# Antibody Fv variants against a PilT protein-like target

A histidine on a loop of the target, a PilT protein-like sequence from Mesorhizobium, sat where the antibody's two variable domains met, with CDR-H3 and CDR-L3 gathered around it. All structures and outcomes here were computed rather than measured, with each mutation judged from a prediction of the complex.

Target sequence: MSEGPNLLLDTCAMIFVANDSPIDPRASREISEAAYDGRLYLSPMSAWEIGIGVAKGRLNLPLAPLDFVDRFIERMSAKLSAVSPAILIASSNLPGPPHGDPMDRILMASARALDMVLVTRDEPILRYGRNGHLRTLAC

Starting Fv: VH: QVQLVQSGAEVKKPGASVKVSCKAFGYSFTNHYIHWVRQAPGQGLEWVGWIEPFAGDTNYAQKFQGRVTMTRDTSISTAYMELSRLRSDDTAVYYCARFKLQINAFDIWGQGTMVTVSS VL: DIQMTQSPSSVSASVGDRVTIACRASESINTYLNWYQQRPGKAPQLLIYAASNLFSGVPSRFSGSGSGTDFTLTINSLQPEDFATYYCQQNDELKFTFGGGTKLEIK

In silico complex, binder last:
Amino acid sequence: MSEGPNLLLDTCAMIFVANDSPIDPRASREISEAAYDGRLYLSPMSAWEIGIGVAKGRLNLPLAPLDFVDRFIERMSAKLSAVSPAILIASSNLPGPPHGDPMDRILMASARALDMVLVTRDEPILRYGRNGHLRTLAC
Amino acid sequence: QVQLVQSGAEVKKPGASVKVSCKAFGYSFTNHYIHWVRQAPGQGLEWVGWIEPFAGDTNYAQKFQGRVTMTRDTSISTAYMELSRLRSDDTAVYYCARFKLQINAFDIWGQGTMVTVSS
Amino acid sequence: DIQMTQSPSSVSASVGDRVTIACRASESINTYLNWYQQRPGKAPQLLIYAASNLFSGVPSRFSGSGSGTDFTLTINSLQPEDFATYYCQQNDELKFTFGGGTKLEIK
């Protein structure tokens, strides 16, 4: 039985993994183990970020956005985390409060509500995690 | 049954160290923070610090910085708090508590470990 | 750091009474305030989280209210098991701070 927690990738972490870009060795190992064990998660909000990033020309992908997301889910055996009304409302009421755009706060609220570790390179999120209100893994 | 079970009472001399254990039962140990809170006889609750069992990250109250070390062994679902250079005013009951992010509160407490520091 | 002030430090009451305990934060903490009960010789137990939410298994005679800096715990129709010490606790501003406690004694 796996002892590891469920992992939620932020959008940048998802893209780094999809592109086989270099990431922190511990994060790489934990992501691979979570994928093998069925503990790797994405937020539907990452699909939105990818879609808008391509539409605005800020993200260049070899596939249409939906195909990219579907291929990633299949390749990594990833799951979609719930984005419930409770999670969305909680994103406006995080302790602290953290700085961050709405998408970051929805991911943070998702991780808190669903007992997941948020995998990210975003320093404001990692700094918030060091204060005991969010579990994070730097990639 | 979800519970936290702590090691037994300790009697120490000033200048010594103490290491208190806190074993988790009935839930996934790596899913929640463990905090340590102490209570001197007849006094209120004082926060000591936390450990995040998955990453091993810690945060300590400034009063204890440099004297406290929190660790864990995920293979036996156990957290530890070590307090060094003990003084008589460290005499207290030391509690571990699970901090549940979903409700932003301590929902499960250990039974407490009395640490007595006397010459 | 945010300071938490509880009042009164002790209160005497009889079974069946209504008691109100106050907690004041030195800065606004929104609704990030919890209440714990500690019976003599026992570990604390969670009663109320997020100022007003009753924790699972806690009797409905307990209620919490407030936001910002001023919070109250109310116990309606006191029972013998309610004679204990009550602590407020905040975890806004990324700190974990307890109030000084209110001891509820039998009259």
């Amino acid at each position: 039985m796996s002892e590891g927690p469920n992992l939620l990738l932020d959008t940048c972490a998802m893209i780094f993994v999809a592109n086989d870009s270099p990431i922190d060795p511990r994060a790489s190992r934990e992501i691979s183990e979570a994928a093998y064990d069925g503990r790797l998660y994405l937020s539907p909000m990452s699909a939105w970020e990818i879609g808008i990033g391509v539409a605005k020309g800020r993200l260049n992908l070899p596939l249409a956005p939906l195909d990219f997301v579907d291929r990633f889910i299949e390749r990594m055996s990833a799951k979609l985390s719930a984005v419930s009304p409770a999670i969305l409302i909680a994103s406006s009421n995080l302790p602290g409060p953290p700085h961050g755009d709405p998408m970051d706060r929805i991911l943070m609220a998702s991780a808190r509500a669903l007992d997941m570790v948020l995998v990210t390179r975003d320093e404001p999120i990692l700094r918030y995690g060091r204060n005991g209100h969010l579990r994070t893994l730097a990639c | 049954q979800v519970q936290l079970v702590q090691s037994g009472a300790e009697v120490k001399k000033p200048g010594a160290s103490v290491k208190v254990s806190c074993k988790a039962f009935g839930y996934s140990f790596t899913n929640h923070y463990i905090h340590w809170v102490r209570q001197a006889p007849g006094q209120g609750l004082e926060w000591v610090g936390w450990i995040e069992p998955f990453a091993g990250d810690t945060n300590y109250a400034q009063k204890f910085q440099g004297r406290v070390t929190m660790t864990r062994d995920t293979s036996i679902s156990t957290a530890y708090m070590e307090l060094s250079r003990l003084r008589s005013d460290d005499t207290a009951v030391y509690y571990c508590a699970r901090f549940k992010l979903q409700i932003n509160a301590f929902d499960i407490w250990g039974q407490g470990t009395m640490v007595t520091v006397s010459s | 750091d945010i300071q938490m002030t509880q009042s009164p430090s002790s209160v005497s009451a009889s079974v069946g009474d209504r008691v109100t305990i106050a907690c004041r934060a030195s800065e606004s903490i929104n609704t990030y305030l919890n209440w714990y009960q500690q019976r003599p010789g026992k570990a604390p137990q969670l009663l109320i989280y997020a100022a007003s939410n009753l924790f699972s298994g806690v009797p409905s005679r307990f209620s919490g209210s407030g936001s910002g800096t001023d919070f109250t715990l109310t116990i309606n129709s006191l029972q013998p098991e309610d004679f204990a010490t009550y602590y407020c606790q905040q975890n806004d501003e990324l700190k974990f701070t307890f109030g000084g406690g209110t001891k509820l004694e039998i009259k």

Numbering runs sequentially along each chain and follows no antibody scheme. Binder residues are marked VH or VL, and unmarked residues belong to the target.

The histidine was His133. Nearby, CDR-H1 and CDR-H2 covered the stretch from Arg130 to Arg135, and CDR-H2 extended to a largely nonpolar patch around Pro5 and Val117. CDR-H3 reached the helix bearing Arg112 and Ala113, while VL met the loop from Asn93 to Gly96. Each candidate was made from, and compared with, the best design so far, called the template.

## CDR-H2 and the CDR1 tyrosines

When VH Trp50 to Tyr was applied, contact with the target was predicted to remain about as strong. The tryptophan had rested against Arg130, Asn131 and Gly132. The smaller tyrosine covered only Gly132 but hydrogen-bonded to the backbone of Arg130 and Gly132, while VL Asn91 lost its backbone bond to His133. New polar contacts may have offset the lost surface. The template kept tryptophan.

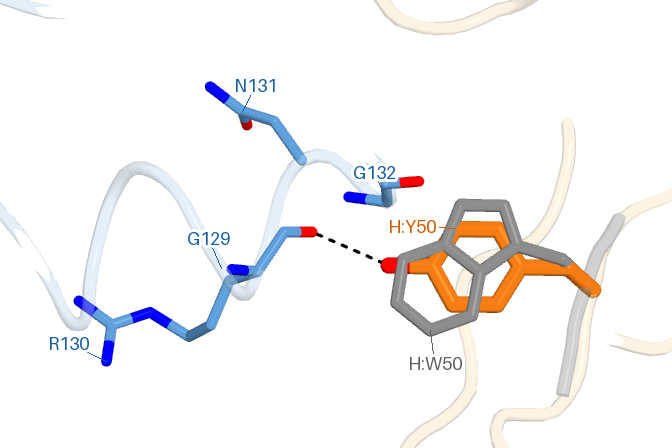
VH Trp50 to Tyr, with the old side chain gray, the new one orange, and target residues Gly129 to Gly132 blue. In every panel, a dashed line is a polar contact in that particular model; the description keeps to bonds found in a majority of the models.

When VH Phe54 to Val was introduced into the template, predicted binding declined sharply. The phenyl ring had lain against Pro5, Glu30, Val117 and Leu137, and the residue's backbone had hydrogen-bonded to Arg26. The candidate could not be placed reliably on the target, so its contacts were unknown. A short, branched valine probably could not span this patch.

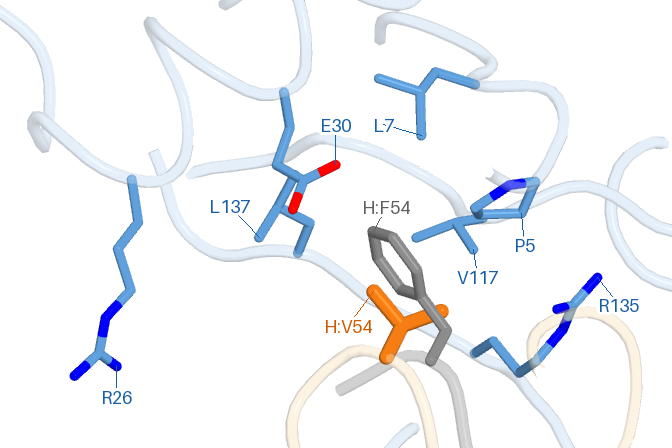
VH Phe54 to Val among target residues including Pro5, Arg26, Glu30, Val117 and Leu137.

The binder with VH Tyr33 to His and VL Tyr32 to Thr was predicted to roughly match the template. The histidine stayed against Gly132 and Arg135 but gave up the tyrosine's packing and hydrogen bond with Leu134. The VL tyrosine had touched Asn93 and Pro95 and bonded to the backbone of Asn93 and Leu94, whereas threonine made no lasting contact. The contacts did not explain why these losses cost so little. Neither mutation was kept.

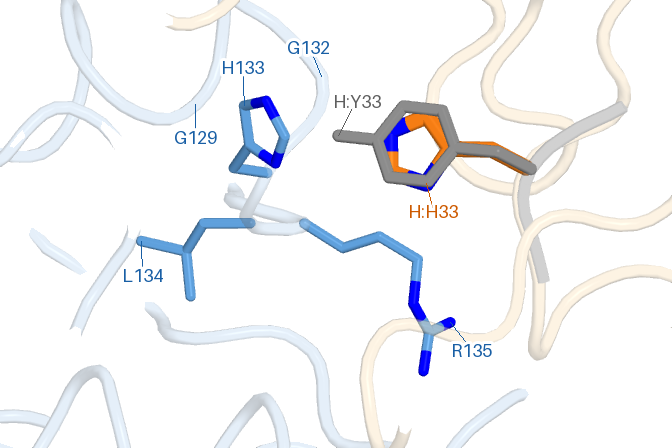
VH Tyr33 to His beside target Gly132, His133, Leu134 and Arg135.

Swapped into the template, VH Phe54 to Pro severely impaired modelled binding. As with valine, no dependable arrangement of the complex emerged. Proline removed the aromatic ring from the Pro5 and Val117 patch and may also have distorted the loop whose backbone met Arg26, although the valine result suggested that losing the ring was damaging enough.

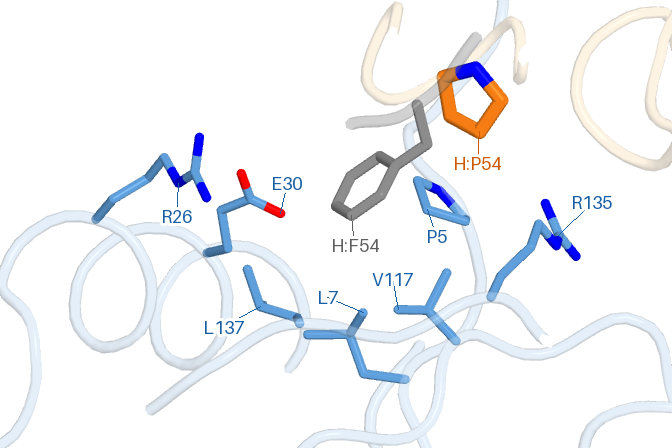
VH Phe54 to Pro, shown with target Pro5, Leu7, Arg26, Glu30 and Val117.

## CDR-H3 at the Arg112 helix

Relative to the template, VH Gln102 to Ala strengthened the predicted association with the target. Glutamine had hydrogen-bonded to Asp115 and the backbone of Ala113. Alanine lost those bonds, remained against Ala113 and formed a backbone-to-backbone hydrogen bond with Arg112. A small side chain plausibly let the loop settle against the helix, without the cost of immobilizing a flexible glutamine. This candidate became the template.

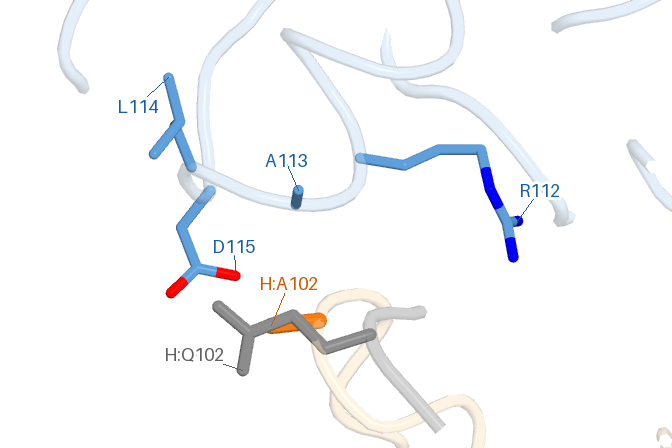
VH Gln102 to Ala next to target Arg112, Ala113, Leu114 and Asp115.

## CDR-L3 at Asn131

With VL Leu94 to Tyr applied, the hold on the target was expected to stay essentially unchanged. Leucine had leaned on Asn131, and tyrosine did the same, finding no additional steady partner for its ring or hydroxyl. The mutation was not carried forward.

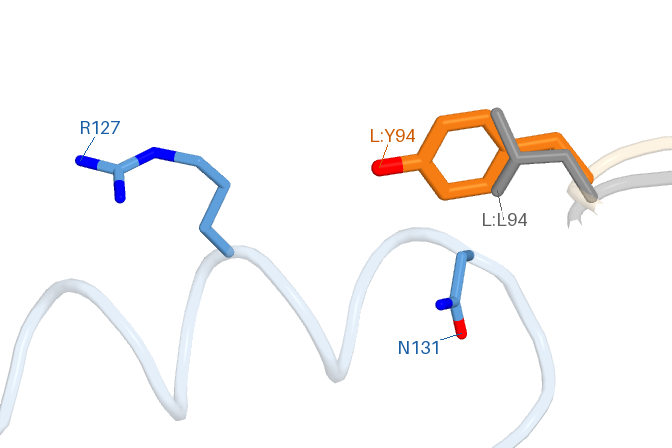
VL Leu94 to Tyr near target Arg127 and Asn131.

When VL Leu94 to Phe was introduced instead, computed binding held steady. Asn131 again remained the residue's partner, suggesting that leucine already covered the useful surface here. Leucine stayed in the template.

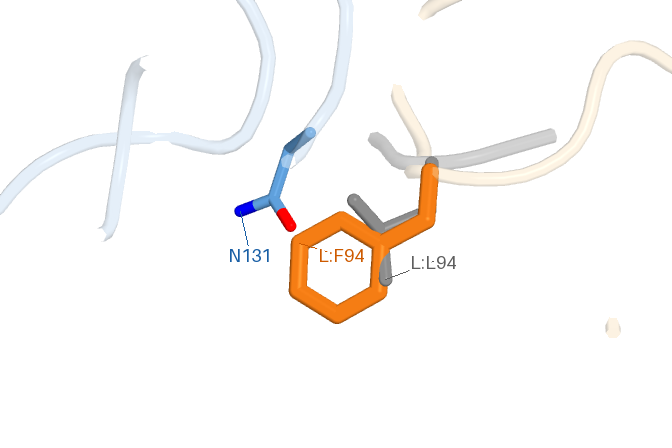
VL Leu94 to Phe beside target Asn131.

## CDR-H1 along Gly132 to Arg135

The binder with VH His32 to Trp and VH Tyr33 to Asp was predicted to fall far short of the template. The histidine had only grazed Asp115 and Arg135, while the tyrosine had covered Gly132 and Arg135 and bonded to the Leu134 backbone. The candidate had no trustworthy binding geometry. Added bulk at the first position, a charge replacing the ring at the second, or both could have been responsible.

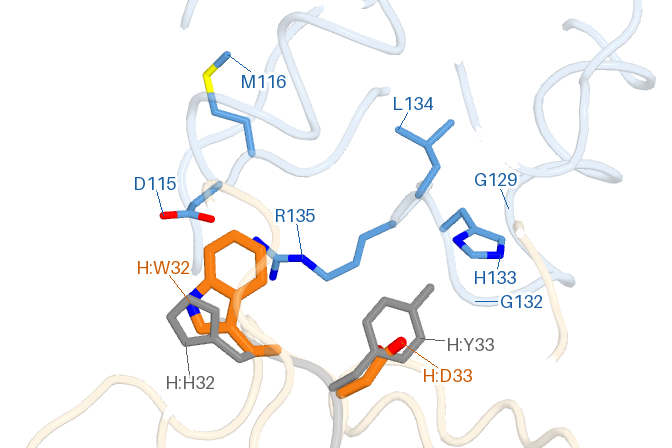
VH His32 to Trp and VH Tyr33 to Asp, laid onto the earlier design's pose, near target Asp115, Gly132, Leu134 and Arg135.

Swapped in together, VH Tyr33 to Phe and VH Ala102 to His did not appreciably alter predicted binding. Phenylalanine exchanged the hydrogen bond to Leu134 for packing against it. Histidine still touched Ala113 but lacked alanine's backbone bond to Arg112. Elsewhere, VH Leu101 gained a backbone bond to Arg112 and contact with Leu134, while VL Asn91 lost its bond to His133 and VL Phe96 its packing there. The template was retained.

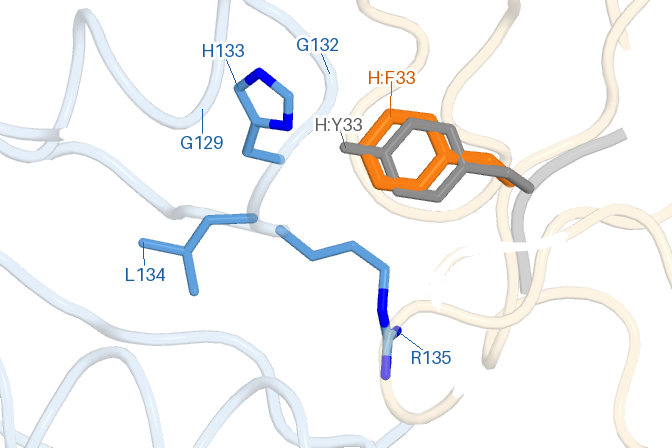
VH Tyr33 to Phe with target Gly129 and Gly132 to Arg135.

Relative to the template, VH Tyr33 to Phe alone strengthened the modelled association. The ring lay across Gly132, Leu134 and Arg135, with the same gains at VH Leu101 and the same VL losses at His133. Removing the hydroxyl may have let the ring and neighbouring CDR-H3 seat more snugly. Because the previous candidate differed only by VH His102, that histidine had apparently cancelled the benefit. The new template carried VH Phe33 and VH Ala102.

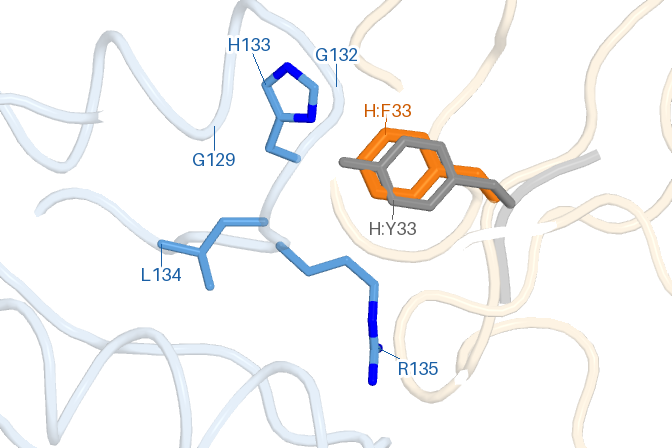
VH Tyr33 to Phe facing target Gly132, His133, Leu134 and Arg135.

## The Asn93 loop and the Pro5 patch

When VL Asp92 to Glu was applied, contact with the target was expected to persist at about the same strength. Glutamate preserved aspartate's hydrogen bonds to the Gly96 backbone and added packing against Pro95 and Gly96. Its backbone also bonded to His133, but that of VL Glu93 ceased to, so part of the gain looked like an exchange between neighbours. Aspartate was kept.

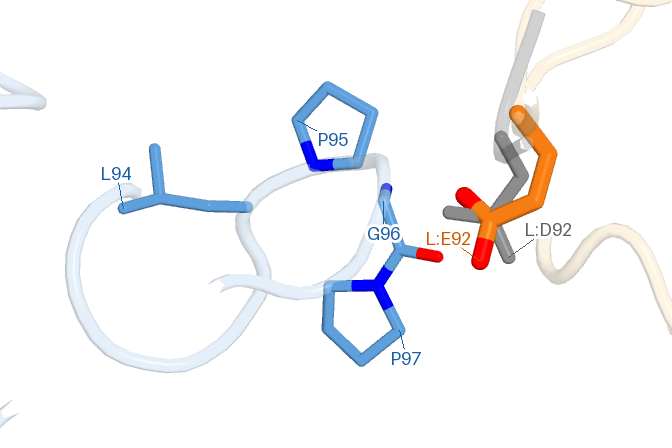
VL Asp92 to Glu along target Leu94, Pro95, Gly96 and Pro97.

When VH Ala55 to Thr and VL Tyr32 to His were introduced into the template, predicted binding improved. Threonine, like alanine, only brushed Arg26 and Thr136. Histidine kept the tyrosine's contacts with Asn93 and Pro95, including the bond to the Asn93 backbone, but let go of Leu94. In CDR-H2, VH Glu52 gained a salt bridge with Arg135, and VH Phe54 traded Leu137 for Leu7. The benefit may therefore have been indirect, and it could not be assigned to either mutation alone. Both entered the template.

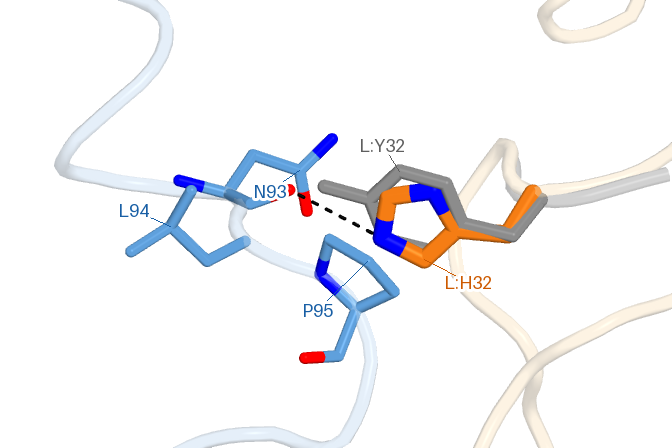
VL Tyr32 to His beside target Asn93, Leu94 and Pro95.

The binder with VH Phe54 to Leu was predicted to underperform the template. Leucine still reached Pro5 and Val117, but contact with Leu7 and Glu30 disappeared, along with the backbone bond to Arg26. Taken with valine and proline, this suggested that the patch needed the breadth of a flat ring as well as nonpolar character. Phenylalanine stayed.

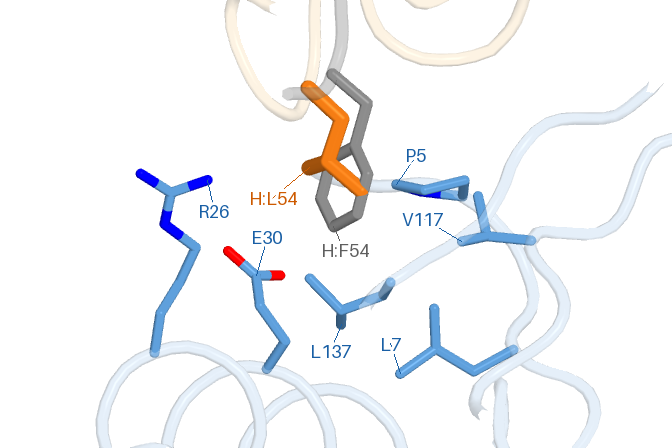
VH Phe54 to Leu amid target Pro5, Leu7, Arg26, Glu30, Val117 and Leu137.

## Around the His133 loop

Swapped into the template, VH Phe33 to Gln and VL His32 to Thr greatly impaired computed binding. Glutamine merely skimmed Gly132 and Arg135 and left Leu134, while threonine lost hold of Asn93 and Pro95. Hydrogen bonds from VH Leu101 and VH Asn104 to Arg112, and from VL Glu93 to His133, also vanished, although VH Leu101 picked up Arg135 and VL Asn91 bonded to His133. Since VL Thr32 had been tolerated alongside VH His33, the missing VH ring seemed the likelier cause, but neither mutation was tested alone.

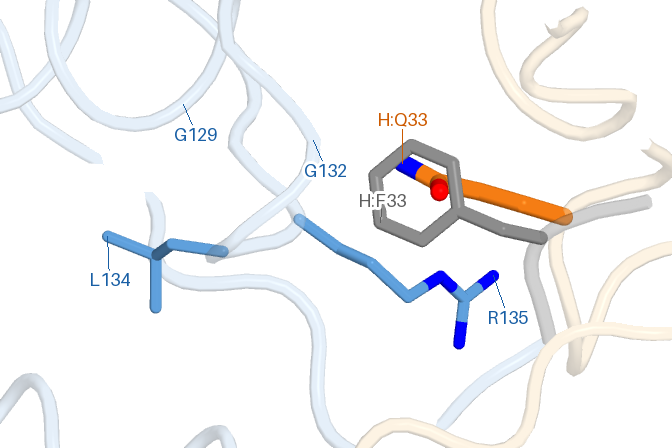
VH Phe33 to Gln with target Gly129, Gly132, Leu134 and Arg135.

Relative to the template, VH Asn59 to Asp with VL Asn91 to Leu left the predicted association about the same. Aspartate lost the hydrogen bond to the Arg130 backbone, consistent with its lack of an amide donor. At the VL position, both side chains were only marginally in touch with Pro95 and His133. VH Trp50 also lost contact with Asn131, and VL Glu93 its bond to His133. The contacts offered no clear reason for the level result, and the pair was not adopted.

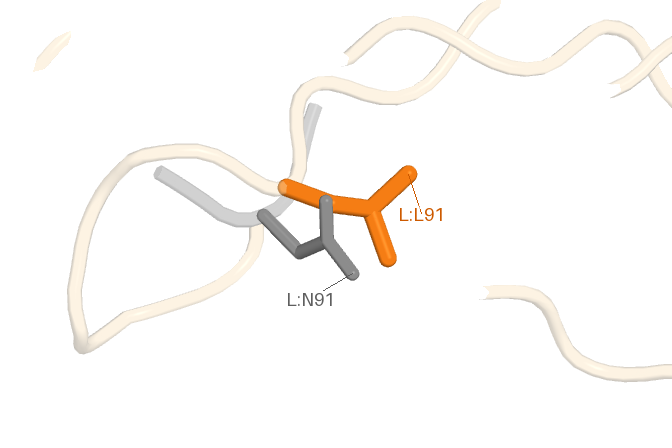
VL Asn91 to Leu, with no target residue close enough to be drawn.

When VH Phe33 to Asn was applied, contact with the target was expected to weaken. Asparagine stayed against Arg135 but no longer covered Gly132 or Leu134. VH Asn104 lost its bond to Arg112, while VL Phe96 regained contact with His133. A small amide seemed a poor substitute for a ring over this surface, where glycine leaves the backbone exposed. The template kept phenylalanine.

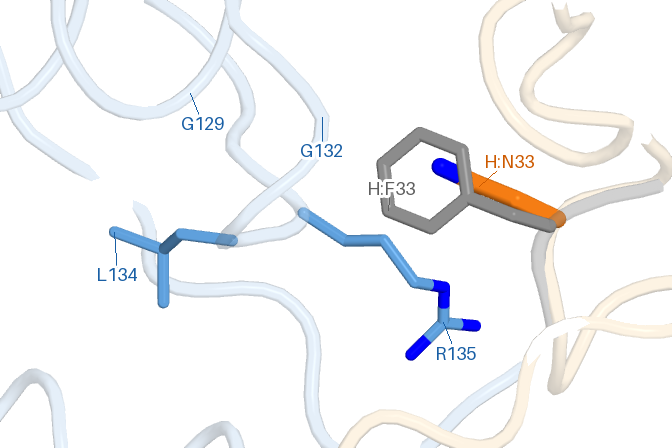
VH Phe33 to Asn near target Gly129, Gly132, Leu134 and Arg135.

## The whole interface

The best design overall combined VH Tyr33 to Phe, VH Ala55 to Thr, VH Gln102 to Ala and VL Tyr32 to His. It was predicted to bind far better than the starting Fv, and its interface was modelled with confidence.

Final Fv: VH: QVQLVQSGAEVKKPGASVKVSCKAFGYSFTNHFIHWVRQAPGQGLEWVGWIEPFTGDTNYAQKFQGRVTMTRDTSISTAYMELSRLRSDDTAVYYCARFKLAINAFDIWGQGTMVTVSS VL: DIQMTQSPSSVSASVGDRVTIACRASESINTHLNWYQQRPGKAPQLLIYAASNLFSGVPSRFSGSGSGTDFTLTINSLQPEDFATYYCQQNDELKFTFGGGTKLEIK

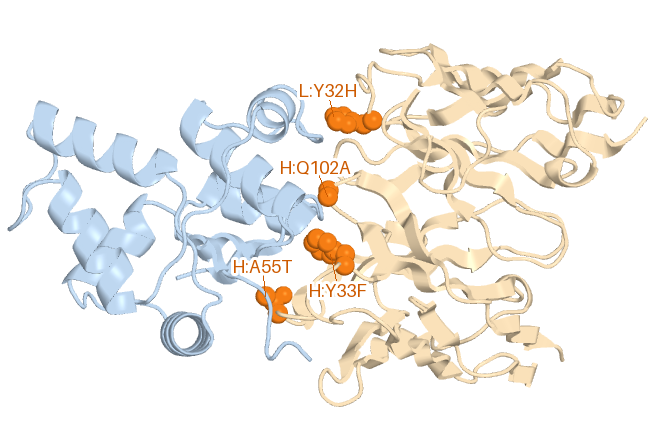
The final complex, with the target pale blue, the binder pale orange and the side chains that differ from the start shown as orange spheres.

The predictions favored an interface carried by aromatic rings, with VH Phe54 on the patch of Pro5, Leu7, Glu30 and Val117, and VH Phe33 across Gly132, Leu134 and Arg135. At VH position 102 they favored a small alanine over glutamine or histidine, with the CDR-H3 backbone bonding to Arg112. VH Thr55 and VL His32 were supported only as a pair, and the accompanying salt bridge from VH Glu52 to Arg135 was never tested directly.

VH position 50 accepted either tryptophan or tyrosine, VL position 92 either acidic residue, and VL position 94 leucine or an aromatic ring, so added contacts were no guarantee of a predicted gain. The mutations to avoid, on these predictions, were those that replaced the ring at VH position 54 with an aliphatic side chain or proline, or the ring at VH position 33 with asparagine and, less certainly, glutamine or aspartate.